# Side-chain swaps in a minibinder for a Trichomonas vaginalis protein

The target was the bacteriophage T5 Orf172 DNA-binding domain-containing protein from Trichomonas vaginalis.

Target sequence: MISVRFYGTTAYLIDKSLIPIVLLWIDPVVGYNFITYGSFDTERCSEGLLYIVQKPKDFNTKRYKIGRTYNITQRYDSTVNRVKVVFVNDMRAAETELLEVFEKMYGAPIKGKETFEVDEIDKAIKLFDEVAEKYM

Starting binder sequence: MGRFEKENRERYLEKYLEYLRVALEWRNKQENPEIKKLAGAVIADQAYIISQELGFPFEEVMKKLLQ

Here is the predicted structure of the unmutated complex.
Amino acid sequence: MISVRFYGTTAYLIDKSLIPIVLLWIDPVVGYNFITYGSFDTERCSEGLLYIVQKPKDFNTKRYKIGRTYNITQRYDSTVNRVKVVFVNDMRAAETELLEVFEKMYGAPIKGKETFEVDEIDKAIKLFDEVAEKYM
Amino acid sequence: MGRFEKENRERYLEKYLEYLRVALEWRNKQENPEIKKLAGAVIADQAYIISQELGFPFEEVMKKLLQ
């Protein structure tokens, strides 16, 4: 514990070494980036996961969500159906192309951003795989 | 195709372990034993989480991490 005096009062500071530990607990990529670069921004970590998931509210519907993350377990709990998850070299570029391709095939995303009305999920998975392969 | 999925899971594991190895090196530089103990617990917990997510035995993941 670190304490300092400020205008005649004592202020207590949390041990700064706890910050990297908390970040590692949240997401190892965030912790890694802070330890290595002193930054919360993970822009230098381009590798990550590309995914298709279905949230419980959308079960038994044709609505599916696509996106990117460094850590699918941290992003979604076990109630989310992980339809497809693939590790890619440049997840931001891969997600950008995937969103463009899905919008062209299935129309504008539903309010809520990256959710699409997909008629046949097996065809969407194939389309997803074609995009993802470019970034492997 | 099967090789592609297995190789992809292994690639993700190896990248995740790179992050945890950097965290281990940071832990080893800490002077406060309580910080070192807490960091070690968090790192092991993250290794356990990824082992369950990817379907690798935890002992094998820890062996790779500590190499």

All structures and binding outcomes below were computed rather than measured.

## Design 1: R11H+Y12F

Binder R11 hydrogen-bonded to target N89 and the F87 backbone, while binder Y12 lay against target L49 and F87 and bonded to the Y70 backbone. Introducing R11H+Y12F brought a steep decline in predicted binding. Histidine kept the N89 bond and phenylalanine still met F87, but the backbone bonds disappeared. Shorter reach, the missing hydroxyl or both may have been responsible.

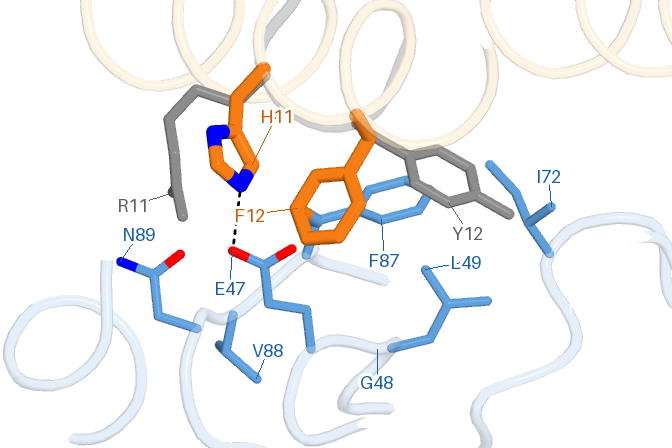
R11H+Y12F near target L49, F87 and N89, with old side chains gray, new ones orange and target residues blue. In every panel, a dashed line is a polar contact in that particular model; only those that persist from model to model count as bonds in the text.

## Design 2: N8F+Y19W

Binder N8 touched target V86 and F87 and bonded to the F87 backbone; binder Y19 covered target P28, V29 and Y32. With N8F+Y19W in place, the binder was predicted to fall far below the working design, still the starting sequence. Tryptophan kept tyrosine's partners. Phenylalanine added target L49 and V85 but gave up the backbone bond, possibly a poor exchange.

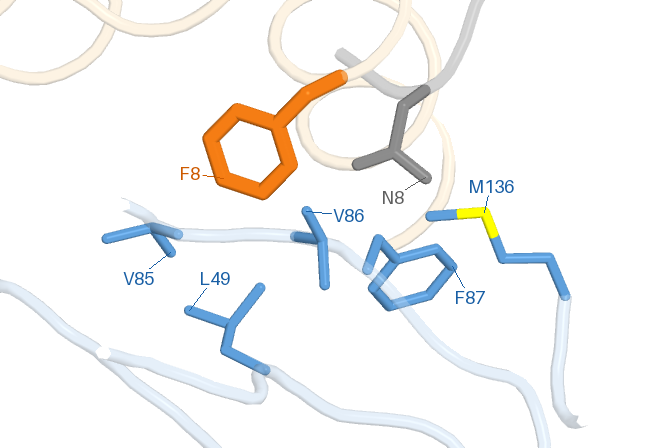
N8F beside target L49, V85, V86 and F87.

## Design 3: N8F

The same asparagine, bonded to target F87 from the binder's first helix, was next replaced alone. Once N8F was made, the modelled interaction was severely undermined. The binder could not be placed reliably, so contacts offered no explanation, but this swap was damaging even without Y19W.

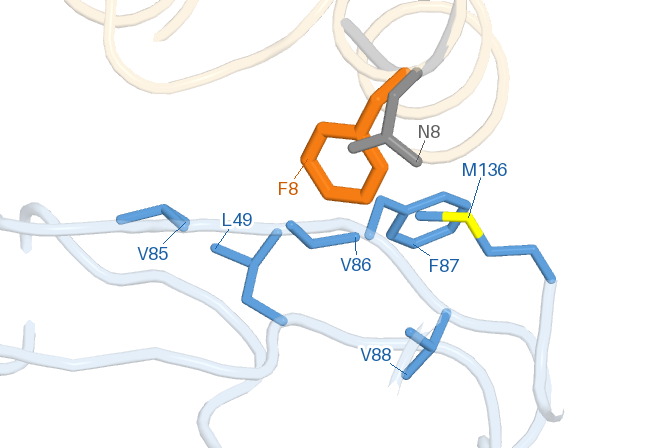
N8F laid onto the earlier design's pose, near target V85, V86 and F87.

## Design 4: Y12I+N32W

Binder Y12 bonded to the target's Y70 backbone, whereas binder loop residue N32 only grazed target D15. Y12I+N32W produced a large drop in expected binding. Tryptophan stayed peripheral. Isoleucine touched target L49, I72 and F87 without a hydrogen bond, and binder N8 and R11 lost bonds too, suggesting a disturbed polar network.

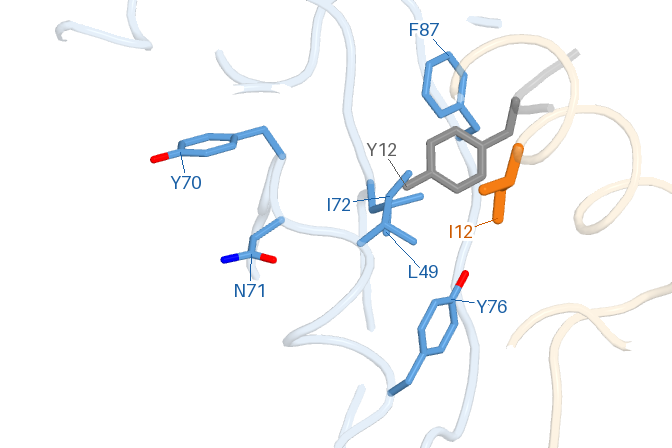
Y12I among target L49, Y70, I72 and F87.

## Design 5: R3Y

R3, in the binder's opening loop, had no lasting contact with the target. With R3Y in place, the binder was predicted to outbind the starting sequence, and it became the working design. Tyrosine lay along target strand residues R82, V83 and V85, hydrogen-bonded to R82 and paired its backbone with that of V85. Binder F4 gained target L49 and V85, although binder E5 lost its salt bridge to target K84. The ring probably helped fasten the loop to the strand.

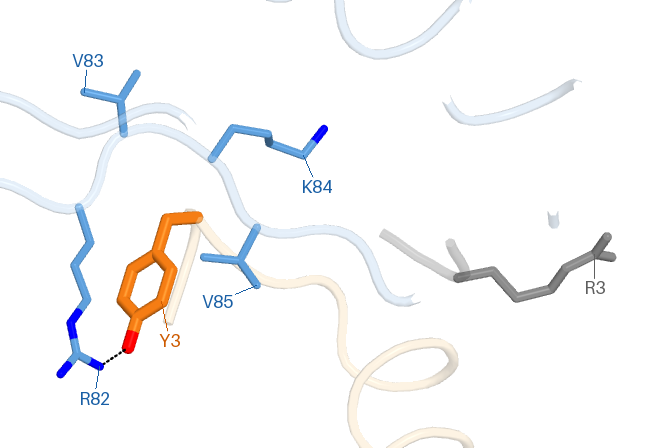
R3Y beside target R82 to V85, with the old binder laid onto the new pose.

## Design 6: N8V

Binder N8 still bonded to the target's F87 backbone. After N8V, the computed interaction was greatly weakened. Valine touched target V85 and V86, but its side chain could not hydrogen-bond, and binder Y3 and R11 also lost bonds. Similar size apparently did not substitute for polarity.

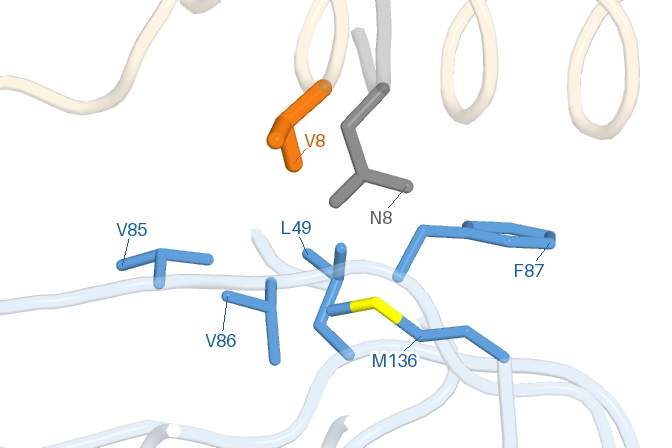
N8V near target V85, V86 and F87.

## Design 7: I35H

I35, on the binder's second helix, rested against target D15, S17, L18 and I21. Introducing I35H gave no real shift in predicted binding, and the swap was not kept. Histidine retained D15 and L18 and hydrogen-bonded to S17, perhaps offsetting the lost I21 contact.

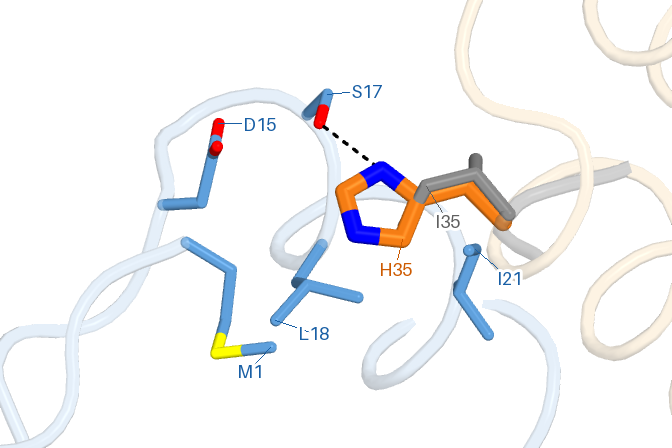
I35H among target D15, S17, L18 and I21.

## Design 8: Y12R+I35V

In the working design, binder Y12 bonded to the backbone of target Y70 and I72, and binder I35 sat by target D15, S17, L18 and I21. Carrying Y12R+I35V, the binder was predicted to underperform by a wide margin. Arginine kept the I72 bond but not the Y70 bond, valine reached only S17, and binder Y3 let go of target R82 and V83. Either swap could have contributed.

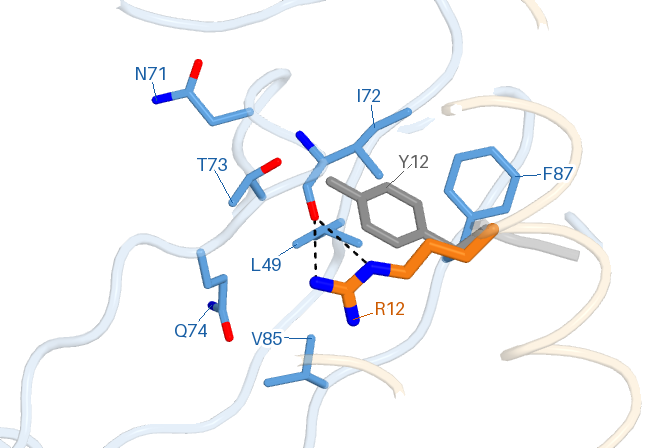
Y12R near target L49, I72 and F87.

## Design 9: V42I

Binder V42 faced I21, L24 and W25 on a target helix. Once V42I was made, the modelled interaction was essentially preserved. Isoleucine met the same residues, so this hydrophobic patch seemed to accept an extra carbon without rewarding it. The working design kept valine.

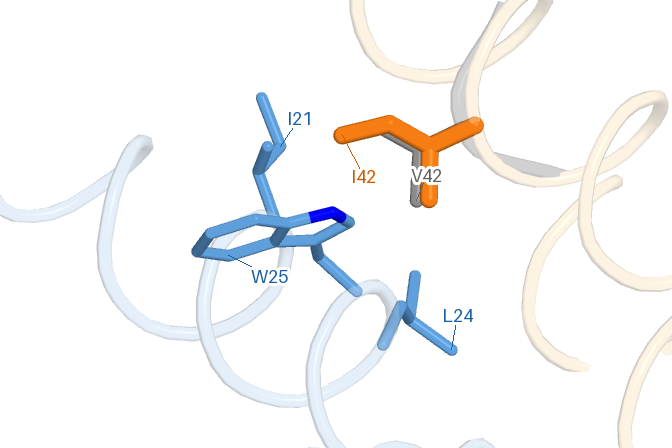
V42I against target I21, L24 and W25.

## Design 10: Y19E

Binder Y19 leaned on target V29 and Y32. Y19E led to a sharp fall in predicted binding. No dependable bound arrangement emerged to explain it, though a carboxylate would plausibly suit this largely nonpolar surface less than a ring.

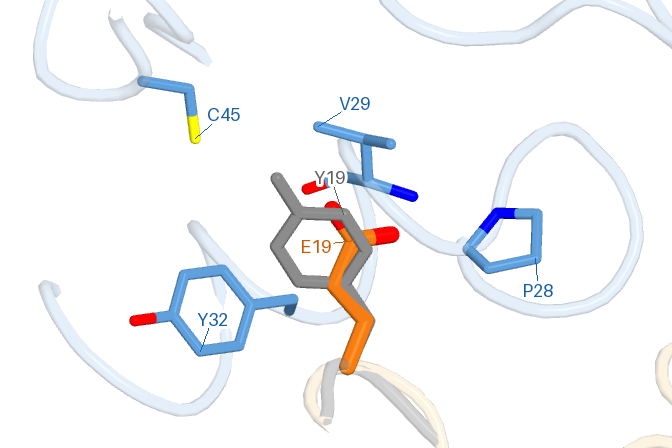
Y19E laid onto the earlier design's pose, near target P28, V29 and Y32.

## Design 11: Y3H+Y12R

Binder Y3 held target R82, V83 and V85, and binder Y12 bonded to target Y70 and I72. With Y3H+Y12R in place, computed binding fell far short of the working design's. Histidine found no stable partner, binder F4 left target L49 and V85, and arginine again missed the Y70 bond. Both changes may have mattered.

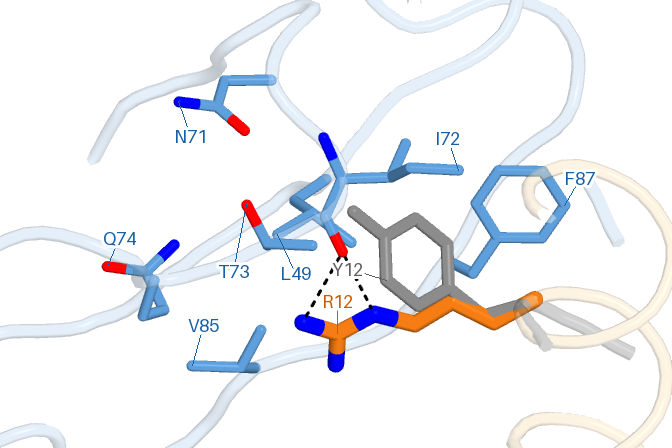
Y12R beside target L49, I72, V85 and F87.

## Design 12: Y12M+W26V

Binder Y12 nestled among target L49, I72 and F87, while binder W26 spanned target S17, P20, I21 and I35. Following Y12M+W26V, the predicted interaction was badly undermined. The binder's placement was too uncertain to show contacts, and the effects of removing each ring could not be separated.

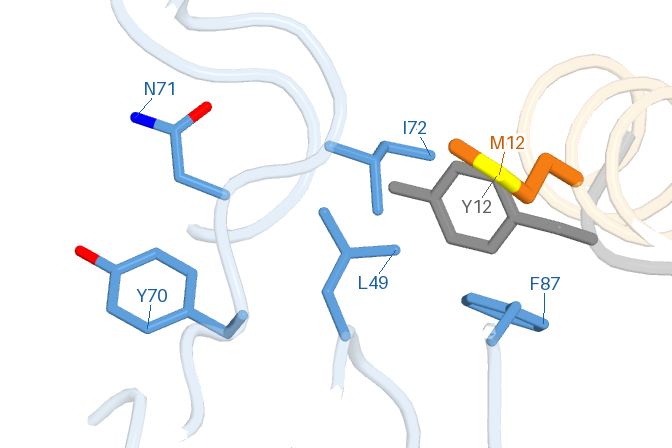
Y12M near target L49, Y70, I72 and F87.

## Design 13: Y3F+N8W

Binder Y3 hydrogen-bonded to target R82 and V85, and binder N8 to target F87. Introducing Y3F+N8W caused a large decline in expected binding. Phenylalanine did not settle on the target, hinting that tyrosine's hydroxyl mattered. However, tryptophan, which touched target L49, V85 and V86 without the F87 bond, might also have displaced the loop.

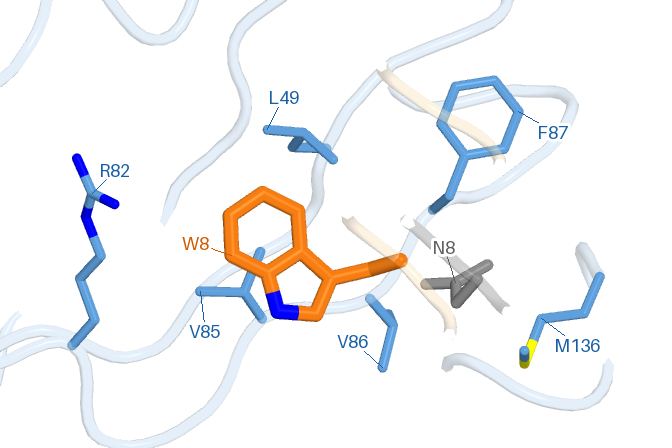
N8W among target L49, V85, V86 and F87.

## Design 14: N8S

Binder N8 sat against target V86 and F87, bonded to the latter's backbone. With N8S in place, the binder was predicted to roughly match the working design, which stayed unchanged. Serine kept those contacts and the bond. Since phenylalanine, valine and tryptophan lack a small polar group, that feature seemed the likely requirement.

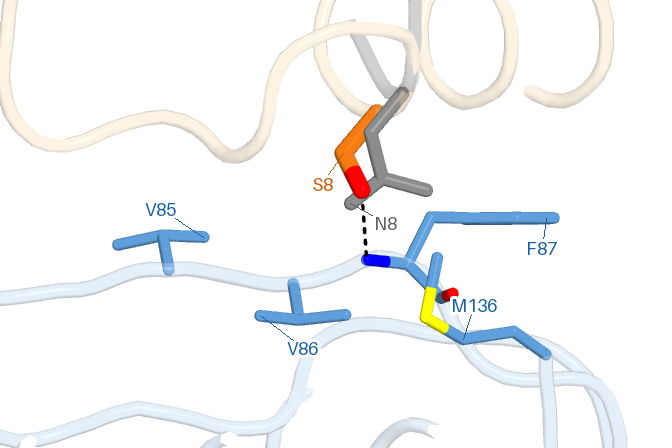
N8S beside target V85, V86 and F87.

## Design 15: Y3K

Binder Y3 lay along target R82, V83 and V85. Once Y3K was made, the computed interaction was much weaker. Lysine made no persistent contact, and binder F4 lost target L49 and V85. Like the original arginine, a flexible positive side chain probably fitted poorly by a target strand bearing R82 and K84.

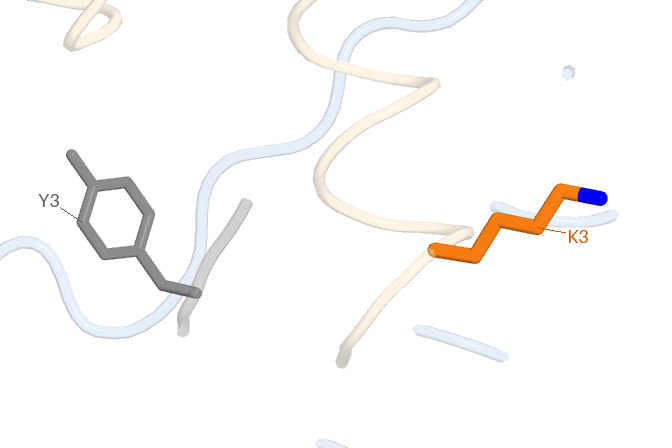
Y3K with the old binder laid onto the new pose and no target residue near enough to draw.

## Design 16: F4M+Y16Q

Binder F4 touched target L49, I72 and V85; binder Y16 touched target P28 and hydrogen-bonded to N71. F4M+Y16Q yielded an improvement in predicted binding, and both swaps entered the working design. Methionine settled against target V85 and F87, while glutamine only brushed target P28, Y70 and N71, and binder Y3 lost its bond to target R82. The contacts did not readily explain the gain, and neither swap could be credited alone.

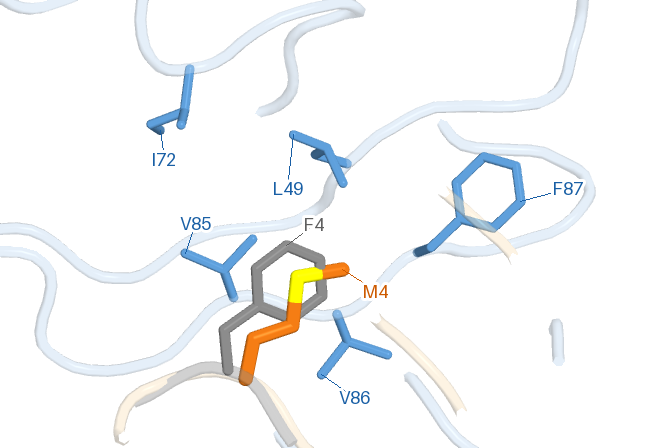
F4M near target L49, I72, V85 and F87.

## Design 17: Q16F

Binder Q16 made only glancing contact with target P28, Y70 and N71. With Q16F in place, the binder was expected to trail the working design heavily. Phenylalanine rested on P28 and no contact was lost elsewhere, leaving the cause unclear. A side chain with no polar group, unlike glutamine or tyrosine, may have been ill suited beside target N71.

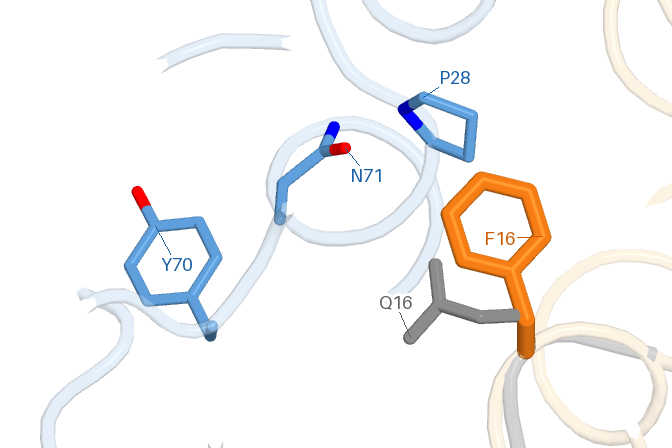
Q16F beside target P28, Y70 and N71.

## Design 18: I35H

Binder I35 still touched target D15, S17, L18 and I21. When I35H was made in this background, the modelled interaction stayed about the same, and isoleucine was retained. Histidine again exchanged I21 contact for a bond to S17, apparently an even trade.

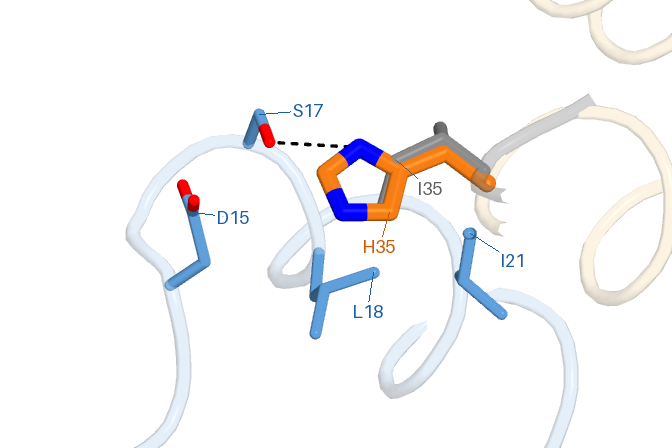
I35H near target D15, S17, L18 and I21.

## The final design and what the predictions favored

The best overall was design 16, carrying R3Y+F4M+Y16Q. It was predicted to bind far better than the start, with a confidently modelled interface.

Final binder sequence: MGYMEKENRERYLEKQLEYLRVALEWRNKQENPEIKKLAGAVIADQAYIISQELGFPFEEVMKKLLQ

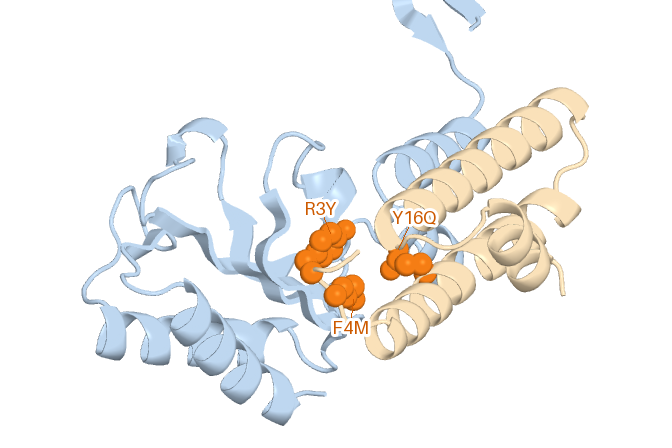
The final complex, with the target pale blue, the binder pale orange and side chains that differ from the start as orange spheres.

Along the target strand from R82 to F87, the predictions favored tyrosine at binder position 3 and a small hydrogen-bonding residue, asparagine or serine, at 8. Methionine at 4 and glutamine at 16 were favored as a pair. Binder R11 and Y12 combined packing against target F87 with hydrogen bonds, and every design replacing either fared much worse, though always alongside another swap.

Against the target's helical surface from S17 to I35, the favored designs kept aromatic residues at binder positions 19 and 26 and valine or isoleucine at 42. Binder position 35 accepted isoleucine or histidine. Salt bridges from binder K15 and E53 to target E47 and R82 persisted but went untested.

The predictions argued against giving the binder a positive charge at 3, a nonpolar or bulky residue at 8, phenylalanine at 16 or glutamate at 19.